The target is a four helix bundle protein from the Microgenomates group, and the sequence shown may be one domain of it.

Target sequence: MIKNIDLVLDISVNLARVSDWVLSKSQHKQQRMDQFLKETEGFLLNLSTRTVPSRFQPTLRHFQKEFQQLLDEKNETNKNDWAEKALTWANILQHRAKFA

Starting nanobody, numbered sequentially along the chain: QVKLQESGGGLVQPGGSLRLSCASSVPISSFFYMGWYRQAPGKQRELVAGIQRSGSTFYADSVKGRFTISRDDAKNTVFLQMNSLTTEDTAVYYCNAETAENLVFDEYWGQGTQVTVSS

Predicted starting complex, target first:
């Protein structure tokens, strides 16, 4: 069974990478970005079926809402704002993974 | 120092198979991503296949169904099984790995191994 902290750290890494790639014109980076987002959905679903510590629950609930908004907004013309949101959450999750 | 060394390239007839290996000087569990790229003469380097630490894989459309990327953590090695090769697969194949310690991303490359598909 994958530990909660490892799932959170993997989500964080994926968000940081897609933040970097959303501005790229490279076809293979766009395909990798789509794959990473799909993988992150899977990690988040896995994490949502678990019992997590009370210190982490507010972070998880907040991220669940914000990640869905990121997915809905992915094809917006304001890619810089999208990238900033993804990177912000990567940093939040990186920091708070120790509470998971 | 992280070092990646490719092997398994060579000359093969169309329809044949090759298995490429990429040996790492450090545990491959330390990479969040490893992949294979290729570059044919006069062309840009392109991503062929990738594997994330999670086990998730990616394949370029031109190789999907014919190539399989896999990893063996005990051997510190990533493999690329290449089947049903065509002359269009002729290229230098490069192993690539990425680390992400505290969201600081580093990238490593092997020296490459030649794959030639010719009658």
């Amino acid at each position: 069974m994958i530990k909660n902290i490892d799932l959170v750290l993997d989500i964080s890494v994926n968000l940081a990478r897609v933040s970097d790639w959303v501005l790229s014109k490279s076809q293979h980076k766009q395909q990798r970005m789509d794959q990473f987002l799909k993988e992150t959905e899977g990690f988040l679903l896995n994490l949502s079926t678990r019992t997590v510590p009370s210190r982490f629950q507010p972070t998880l609930r907040h991220f669940q809402k914000e990640f869905q908004q990121l997915l809905d907004e992915k094809n917006e013309t304001n890619k810089n704002d999208w990238a900033e949101k993804a990177l912000t959450w990567a940093n939040i999750l990186q920091h708070r993974a120790k509470f998971a | 120092q992280v070092k990646l060394q490719e092997s398994g390239g060579g000359l093969v007839q169309p329809g044949g198979s090759l298995r490429l290996s990429c040996a790492s000087s450090v545990p491959i569990s330390s990479f969040f991503y490893m992949g294979w790229y290729r570059q044919a003469p006069g062309k840009q380097r392109e991503l062929v296949a990738g594997i994330q630490r999670s086990g998730s894989t990616f394949y370029a459309d031109s190789v999907k169904g014919r190539f399989t990327i896999s990893r063996d953590d005990a051997k510190n090695t990533v493999f690329l099984q290449m089947n049903s090769l065509t002359t269009e697969d002729t290229a230098v194949y490069y192993c690539n790995a990425e680390t992400a310690e505290n969201l600081v991303f580093d990238e490593y490359w092997g020296q490459g191994t030649q794959v030639t598909v010719s009658s």

All structures and outcomes described here are computational predictions, and none was measured in an experiment.

## Variant 1: F58Y

With F58Y in the binder's CDR2, the modelled interface deteriorated. The phenylalanine had rested against target Q31, whereas the tyrosine lay against Q35 and found no hydrogen-bond partner on the target. An unpaired hydroxyl may have been the cost, despite new contacts from binder Q52 and S56 to target E39.

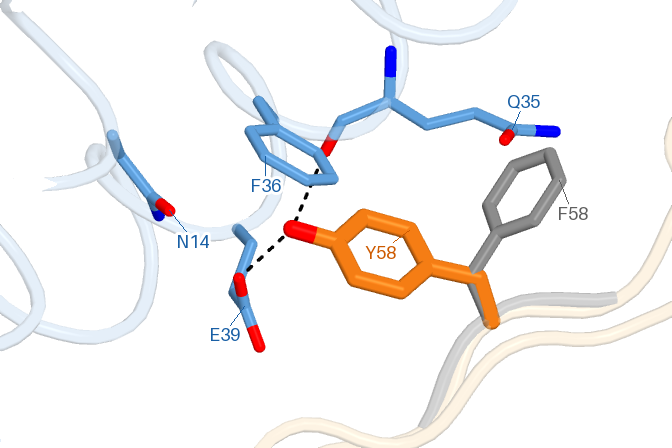
F58Y near target Q35, F36 and E39, with the old binder overlaid on the new pose (old side chain gray, new one orange, target residues blue). The close-ups each come from a single predicted structure, whose polar contacts are dashed; the discussion ignores those that don't recur across predictions.

## Variant 2: F105L

F105L, in CDR3, made the modelled interface much worse. The ring had covered target V13, A16 and R17, a patch offering two small hydrophobic side chains and an arginine's aliphatic stem. With leucine, the complex could not be modelled reliably, suggesting that hydrophobicity alone could not replace the broad, flat ring.

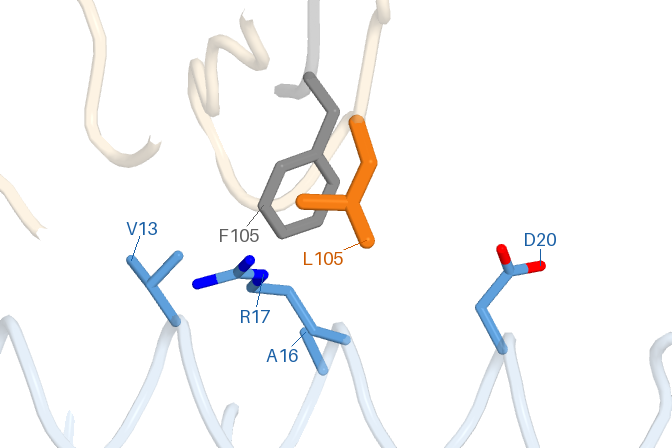
F105L with target V13, A16, R17 and D20.

## Variant 3: F105K

The modelled interface deteriorated sharply with F105K. No dependable pose emerged, so the lysine's contacts are unknown. It would have taken the ring away from target V13 and A16 and put a positive charge near target R17, both plausible penalties.

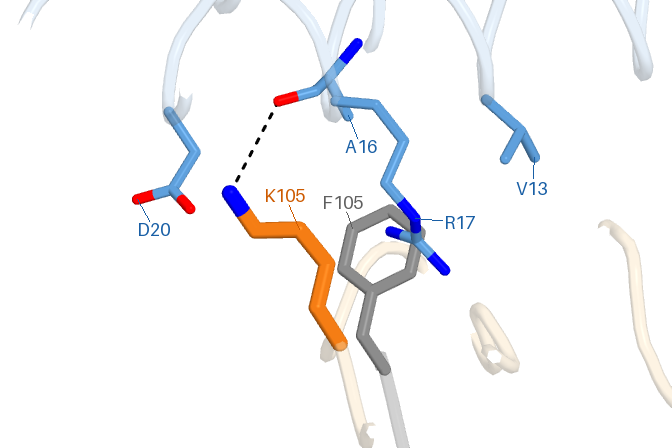
F105K with target V13, A16, R17 and D20.

## Variant 4: Q52G/S56A

The CDR2 pair Q52G/S56A caused a large deterioration in the modelled interface. In the parent sequence, Q52 leaned on target F36 and S56 hydrogen-bonded to target E39. The mutations removed both the glutamine side chain and the serine hydroxyl, and the binder could no longer be placed with confidence. This variant could not show which loss mattered.

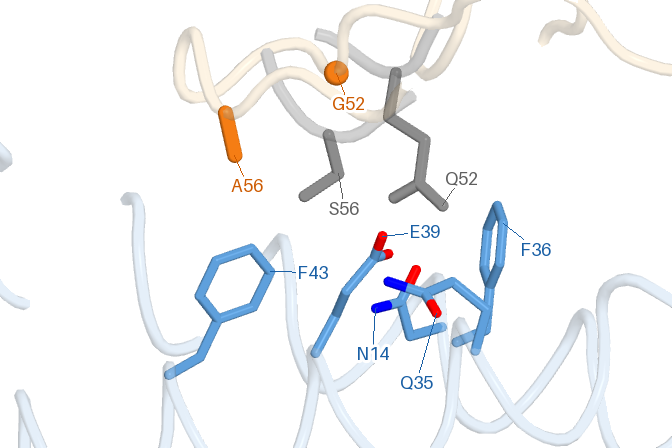
Q52G/S56A with target Q35, F36, E39 and F43.

## Variant 5: F58M/F105W

Combining F58M in CDR2 with F105W in CDR3 left the modelled interface far poorer. The two phenylalanines had met target Q31 and the V13/A16/R17 patch, respectively, and no trustworthy pose remained after their replacement. Tryptophan may have been too bulky for that patch, but the flexible methionine could also have been responsible.

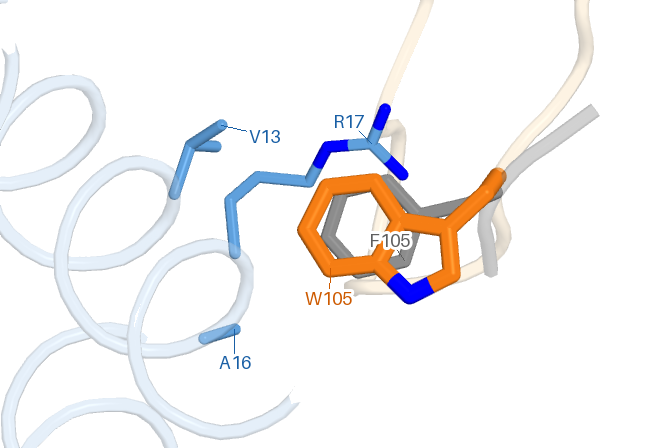
F105W with target V13, A16 and R17.

## Variant 6: Q52F

Q52F, in CDR2, improved the modelled interface and was carried into the parent sequence. The glutamine had contacted target F36, and the phenylalanine kept that contact while extending to E39. An aromatic ring probably made a better neighbour for F36 than a polar amide did.

Elsewhere, binder E107 gained a salt bridge to target R32, while binder Y33 and L47 lost contact with that arginine and binder L103 left target A16.

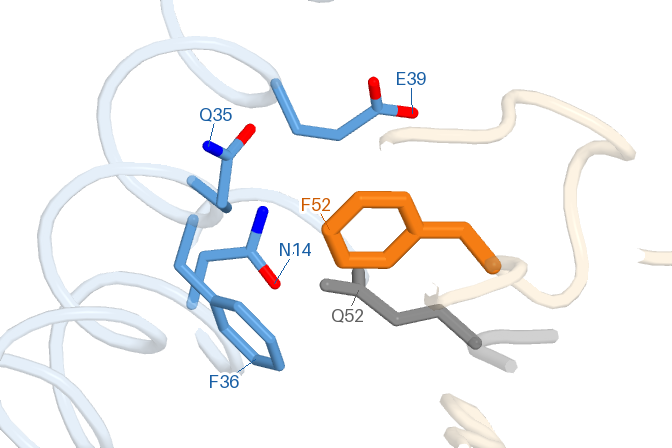
Q52F with target Q35, F36 and E39.

## Variant 7: F32Q/L103H

With F32Q in CDR1 and L103H in CDR3, the modelled interface deteriorated badly. Binder F32 had spanned target V13, R17 and F36, whereas the glutamine kept V13, hydrogen-bonded to R17 and lost F36. The histidine retained the leucine's contacts with target A90, N91 and Q94, exchanged V13 for A16, and hydrogen-bonded to S12 and N91.

Binder S54 also lost its hold on target E39 and F43. The new hydrogen bonds apparently did not repay what was lost, though neither mutation could be singled out.

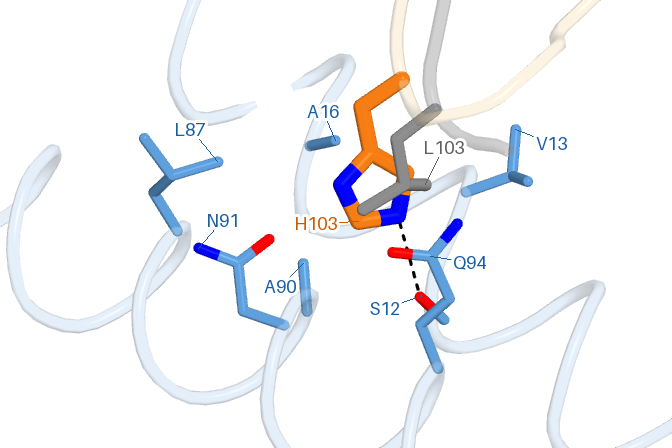
L103H with target S12, V13, A16, A90, N91 and Q94.

## Variant 8: L103R

On its own, L103R produced a much poorer modelled interface. The leucine had nestled among target V13, A90, N91 and Q94. The arginine gave up V13, reached A16, and hydrogen-bonded to S12, N91, Q94 and the A90 backbone, but formed no salt bridge. Partly burying a charge without an acidic partner probably cost more than those bonds returned.

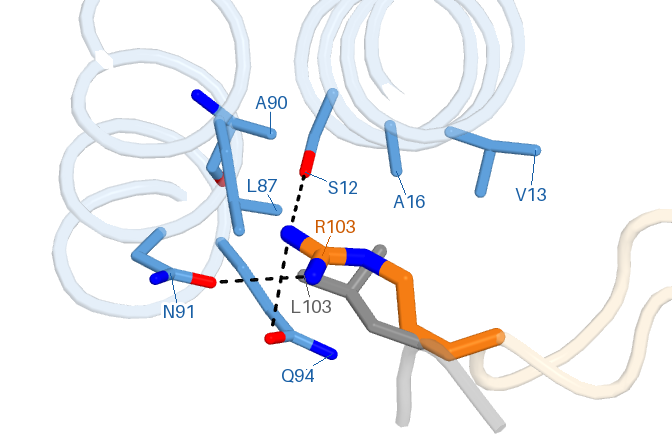
L103R with target S12, V13, A16, A90, N91 and Q94.

## Variant 9: N102G

The modelled interface improved with the CDR3 mutation N102G, which joined Q52F in the parent sequence. The asparagine had only grazed target Q94, and the glycine made similarly faint contact with V13 and Q94. Binder Y33 regained target R32, while binder L103 lost target V13. These contacts do not readily explain the gain, but glycine may have let the loop adopt a less strained backbone conformation.

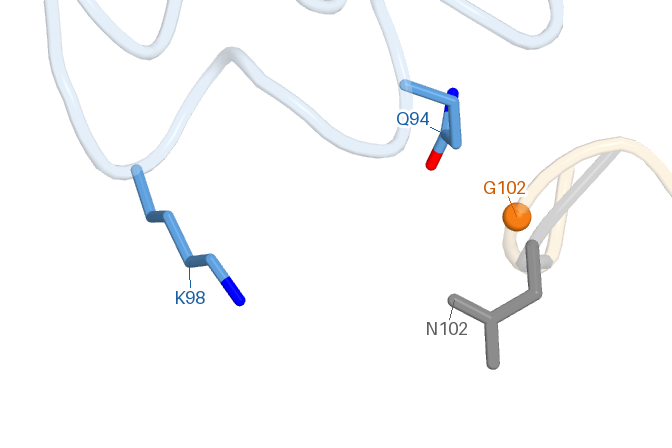
N102G with target Q94 and K98.

## Variant 10: F105Y

F105Y set the modelled interface back severely. The tyrosine hydrogen-bonded to target R17 and D20 and still lay along R17, but lost the phenylalanine's contacts with V13 and A16. Binder F32 and Y33 also came away from target R17 and R32, respectively. Satisfying the hydroxyl seems to have drawn the ring off the hydrophobic part of its site.

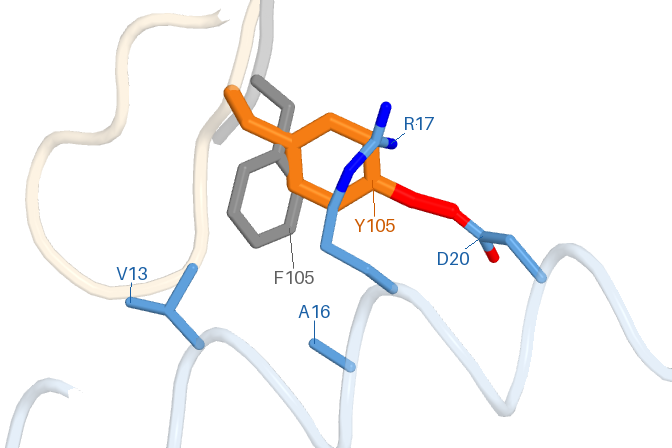
F105Y with target V13, A16, R17 and D20.

## Variant 11: S56R

S56R, in CDR2, left the modelled interface essentially unchanged, so the parent sequence kept its serine. The hydrogen bond to target E39 gave way to a salt bridge and close contact with the same glutamate, while binder Q44 lost some contact with target Q27. If the ion pair was exposed, competition from water and the cost of ordering a long side chain could have cancelled its benefit.

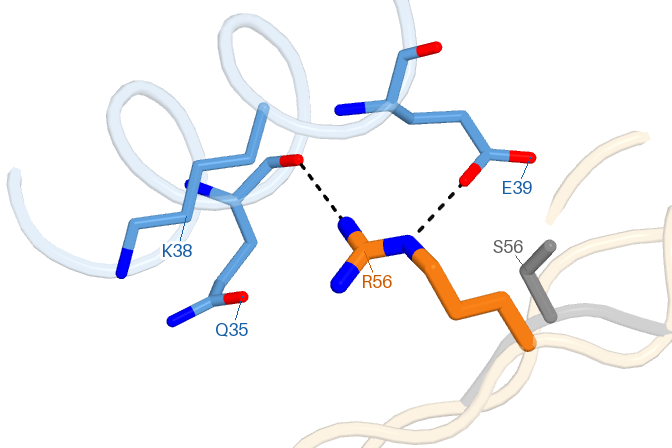
S56R with target Q35, K38 and E39.

## Variant 12: L103H/E107W

The modelled interface deteriorated greatly under the CDR3 pair L103H/E107W. Binder L103 had contacted target A90, N91 and Q94, and binder E107 had formed a salt bridge with target R32. The variant gave no credible pose. Tryptophan could not preserve the ion pair and histidine made position 103 more polar, so either or both may have contributed.

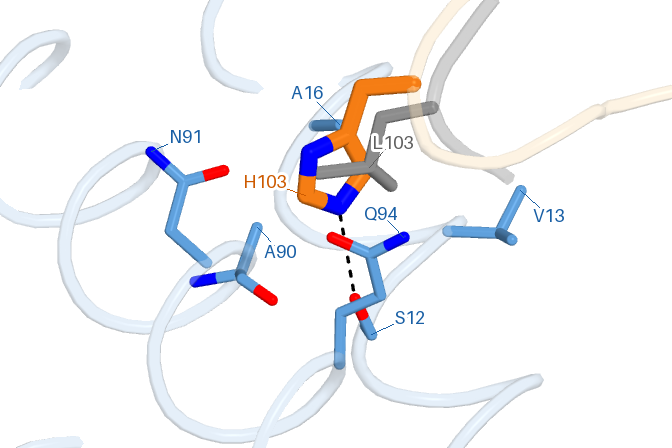
L103H with target S12, V13, A16, A90, N91 and Q94.

## Variant 13: S56G

S56G made no appreciable difference to the modelled interface and was not retained. The glycine had no persistent target contact, so the serine's hydrogen bond to target E39 appeared dispensable, as did the contacts lost from binder Q44 and W109 to target Q27 and H28. In hindsight, this made Q52G the likelier problem in variant 4, although alanine was never tested alone at position 56.

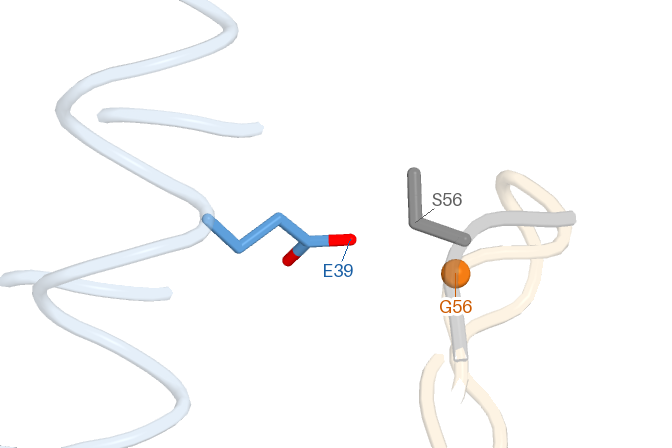
S56G with target E39.

## Variant 14: E98D

Shortening the CDR3 acid with E98D worsened the modelled interface. In this parent sequence the glutamate paired with target R17, whereas the aspartate formed salt bridges to both R17 and R32. The only contact lost was between binder Q44 and target Q27, so the contacts do not account well for the decline. The shorter side chain may have reached the arginines with poorer geometry.

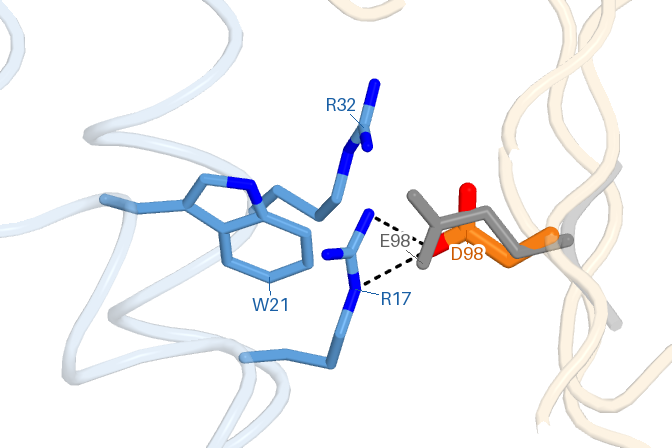
E98D with target R17, W21 and R32.

## Variant 15: G102R

G102R brought a steep deterioration in the modelled interface. Where the glycine had brushed target V13 and Q94, the arginine only skimmed Q94. Binder L103 recovered target V13, but framework residues Q44 and R45 lost their contacts with target Q27 and H28. Restricting the CDR3 backbone may have shifted how the whole nanobody sat.

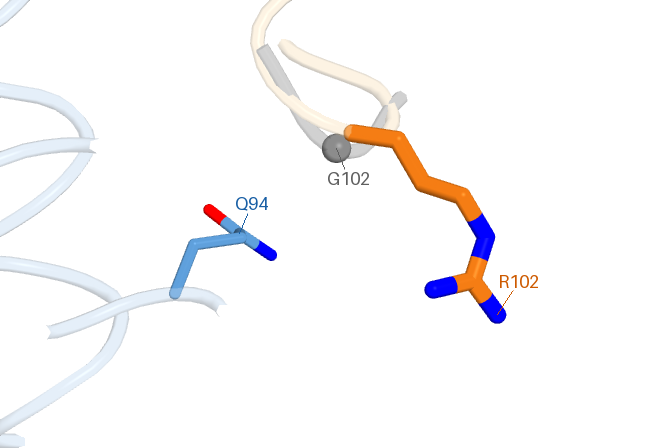
G102R with target Q94.

## Variant 16: F58I

The modelled interface was far worse with F58I. The phenylalanine, by now resting on target Q35, was replaced by an isoleucine that met E39 instead. Binder L47 lost target Q31, including a backbone hydrogen bond, and binder Y33 lost target R32. New contacts from binder Y37, L47 and F52 did not compensate. Together with F58Y, this suggested that the position needed a flat ring without a polar tip.

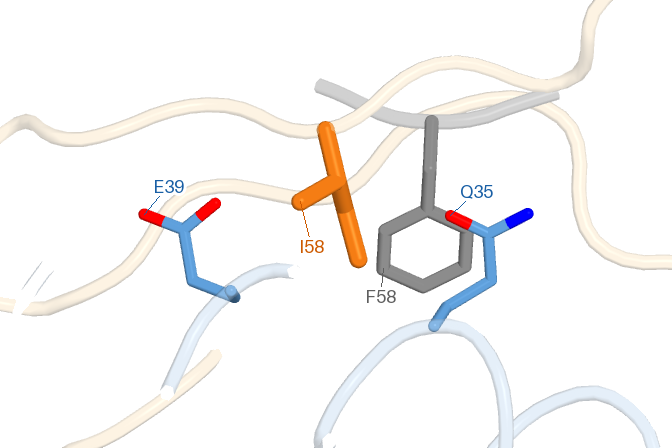
F58I with target Q35 and E39.

## Variant 17: G102T

With G102T, the modelled interface again deteriorated heavily. The glycine had made only marginal contact with target V13 and Q94, yet threonine left the binding pose uncertain. Since glycine outperformed asparagine, arginine and threonine, backbone freedom or limited space seemed the likely constraint, and a β-branched residue would suit neither.

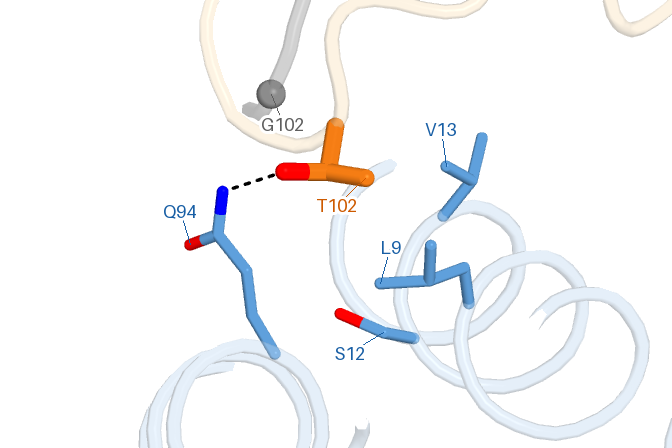
G102T with target L9, S12, V13 and Q94.

## Variant 18: F32Y/N96Q

F32Y in CDR1, together with N96Q in CDR3, improved the modelled interface greatly, and both were kept. Like the phenylalanine, the tyrosine contacted target V13 and F36. It gave up R17 but lay against D10 and N14, hydrogen-bonding to N14 and the D10 backbone. Position 96 only grazed target R32 before and after.

Binder Y33 also gained a hydrogen bond to target Q35, and binder L47 gained contacts with R32 and Q35. Adding polar bonds while keeping the hydrophobic contacts offers a plausible explanation, but neither mutation was tested alone.

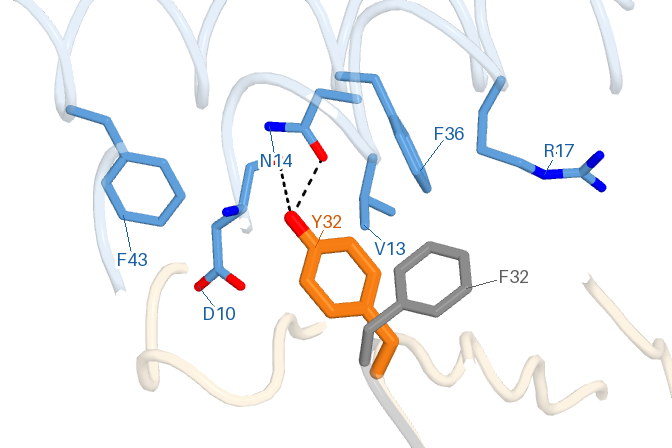
F32Y with target D10, V13, N14, R17 and F36.

## What the predictions favor

The best design carried F32Y/Q52F/N96Q/N102G, and its confidently modelled interface was far better than that of the starting nanobody.

Final sequence: QVKLQESGGGLVQPGGSLRLSCASSVPISSFYYMGWYRQAPGKQRELVAGIFRSGSTFYADSVKGRFTISRDDAKNTVFLQMNSLTTEDTAVYYCQAETAEGLVFDEYWGQGTQVTVSS

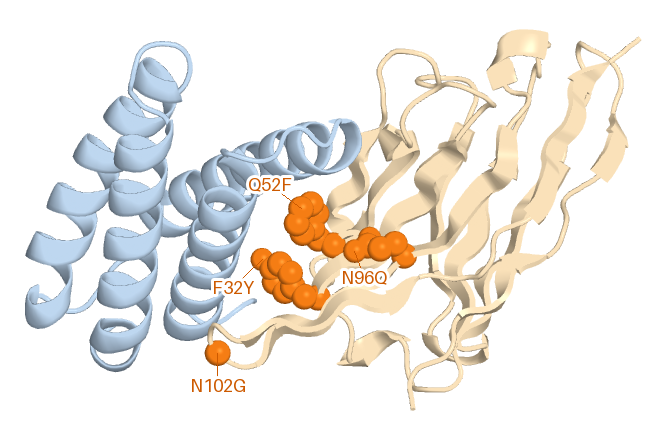
The final complex, with the target pale blue, the binder pale orange and side chains that differ from the start as orange spheres.

The predictions favor aromatic cover over the target's helical face around V13 and F36. Binder position 105 did best with phenylalanine against target V13, A16 and R17. Phenylalanine was also preferred at 52, beside target F36, and at 58, along target Q35, K38 and E39. Tyrosine at 32, introduced with glutamine at 96, kept target V13 and F36 covered while bonding to D10 and N14. Within CDR3, the models favor leucine at 103 against target A90, N91 and Q94, preceded by glycine at 102.

Charged and polar contacts complete the modelled site. Binder E98 and E107 engage target R32, with E98 also pairing with R17 and preferred over aspartate. Binder R53 pairs with target D10, binder S54 hydrogen-bonds to target E39, and the framework meets target Q27, H28, Q31 and R32, though these contacts were not tested by mutation. Binder position 56 accepted serine, arginine or glycine about equally.

The predictions argue against aliphatic replacements or added hydroxyls at 58 and 105, positive charge at 103 or 105, and side chains at 102. Above all, they disfavor gaining hydrogen bonds at the expense of hydrophobic contact with this target.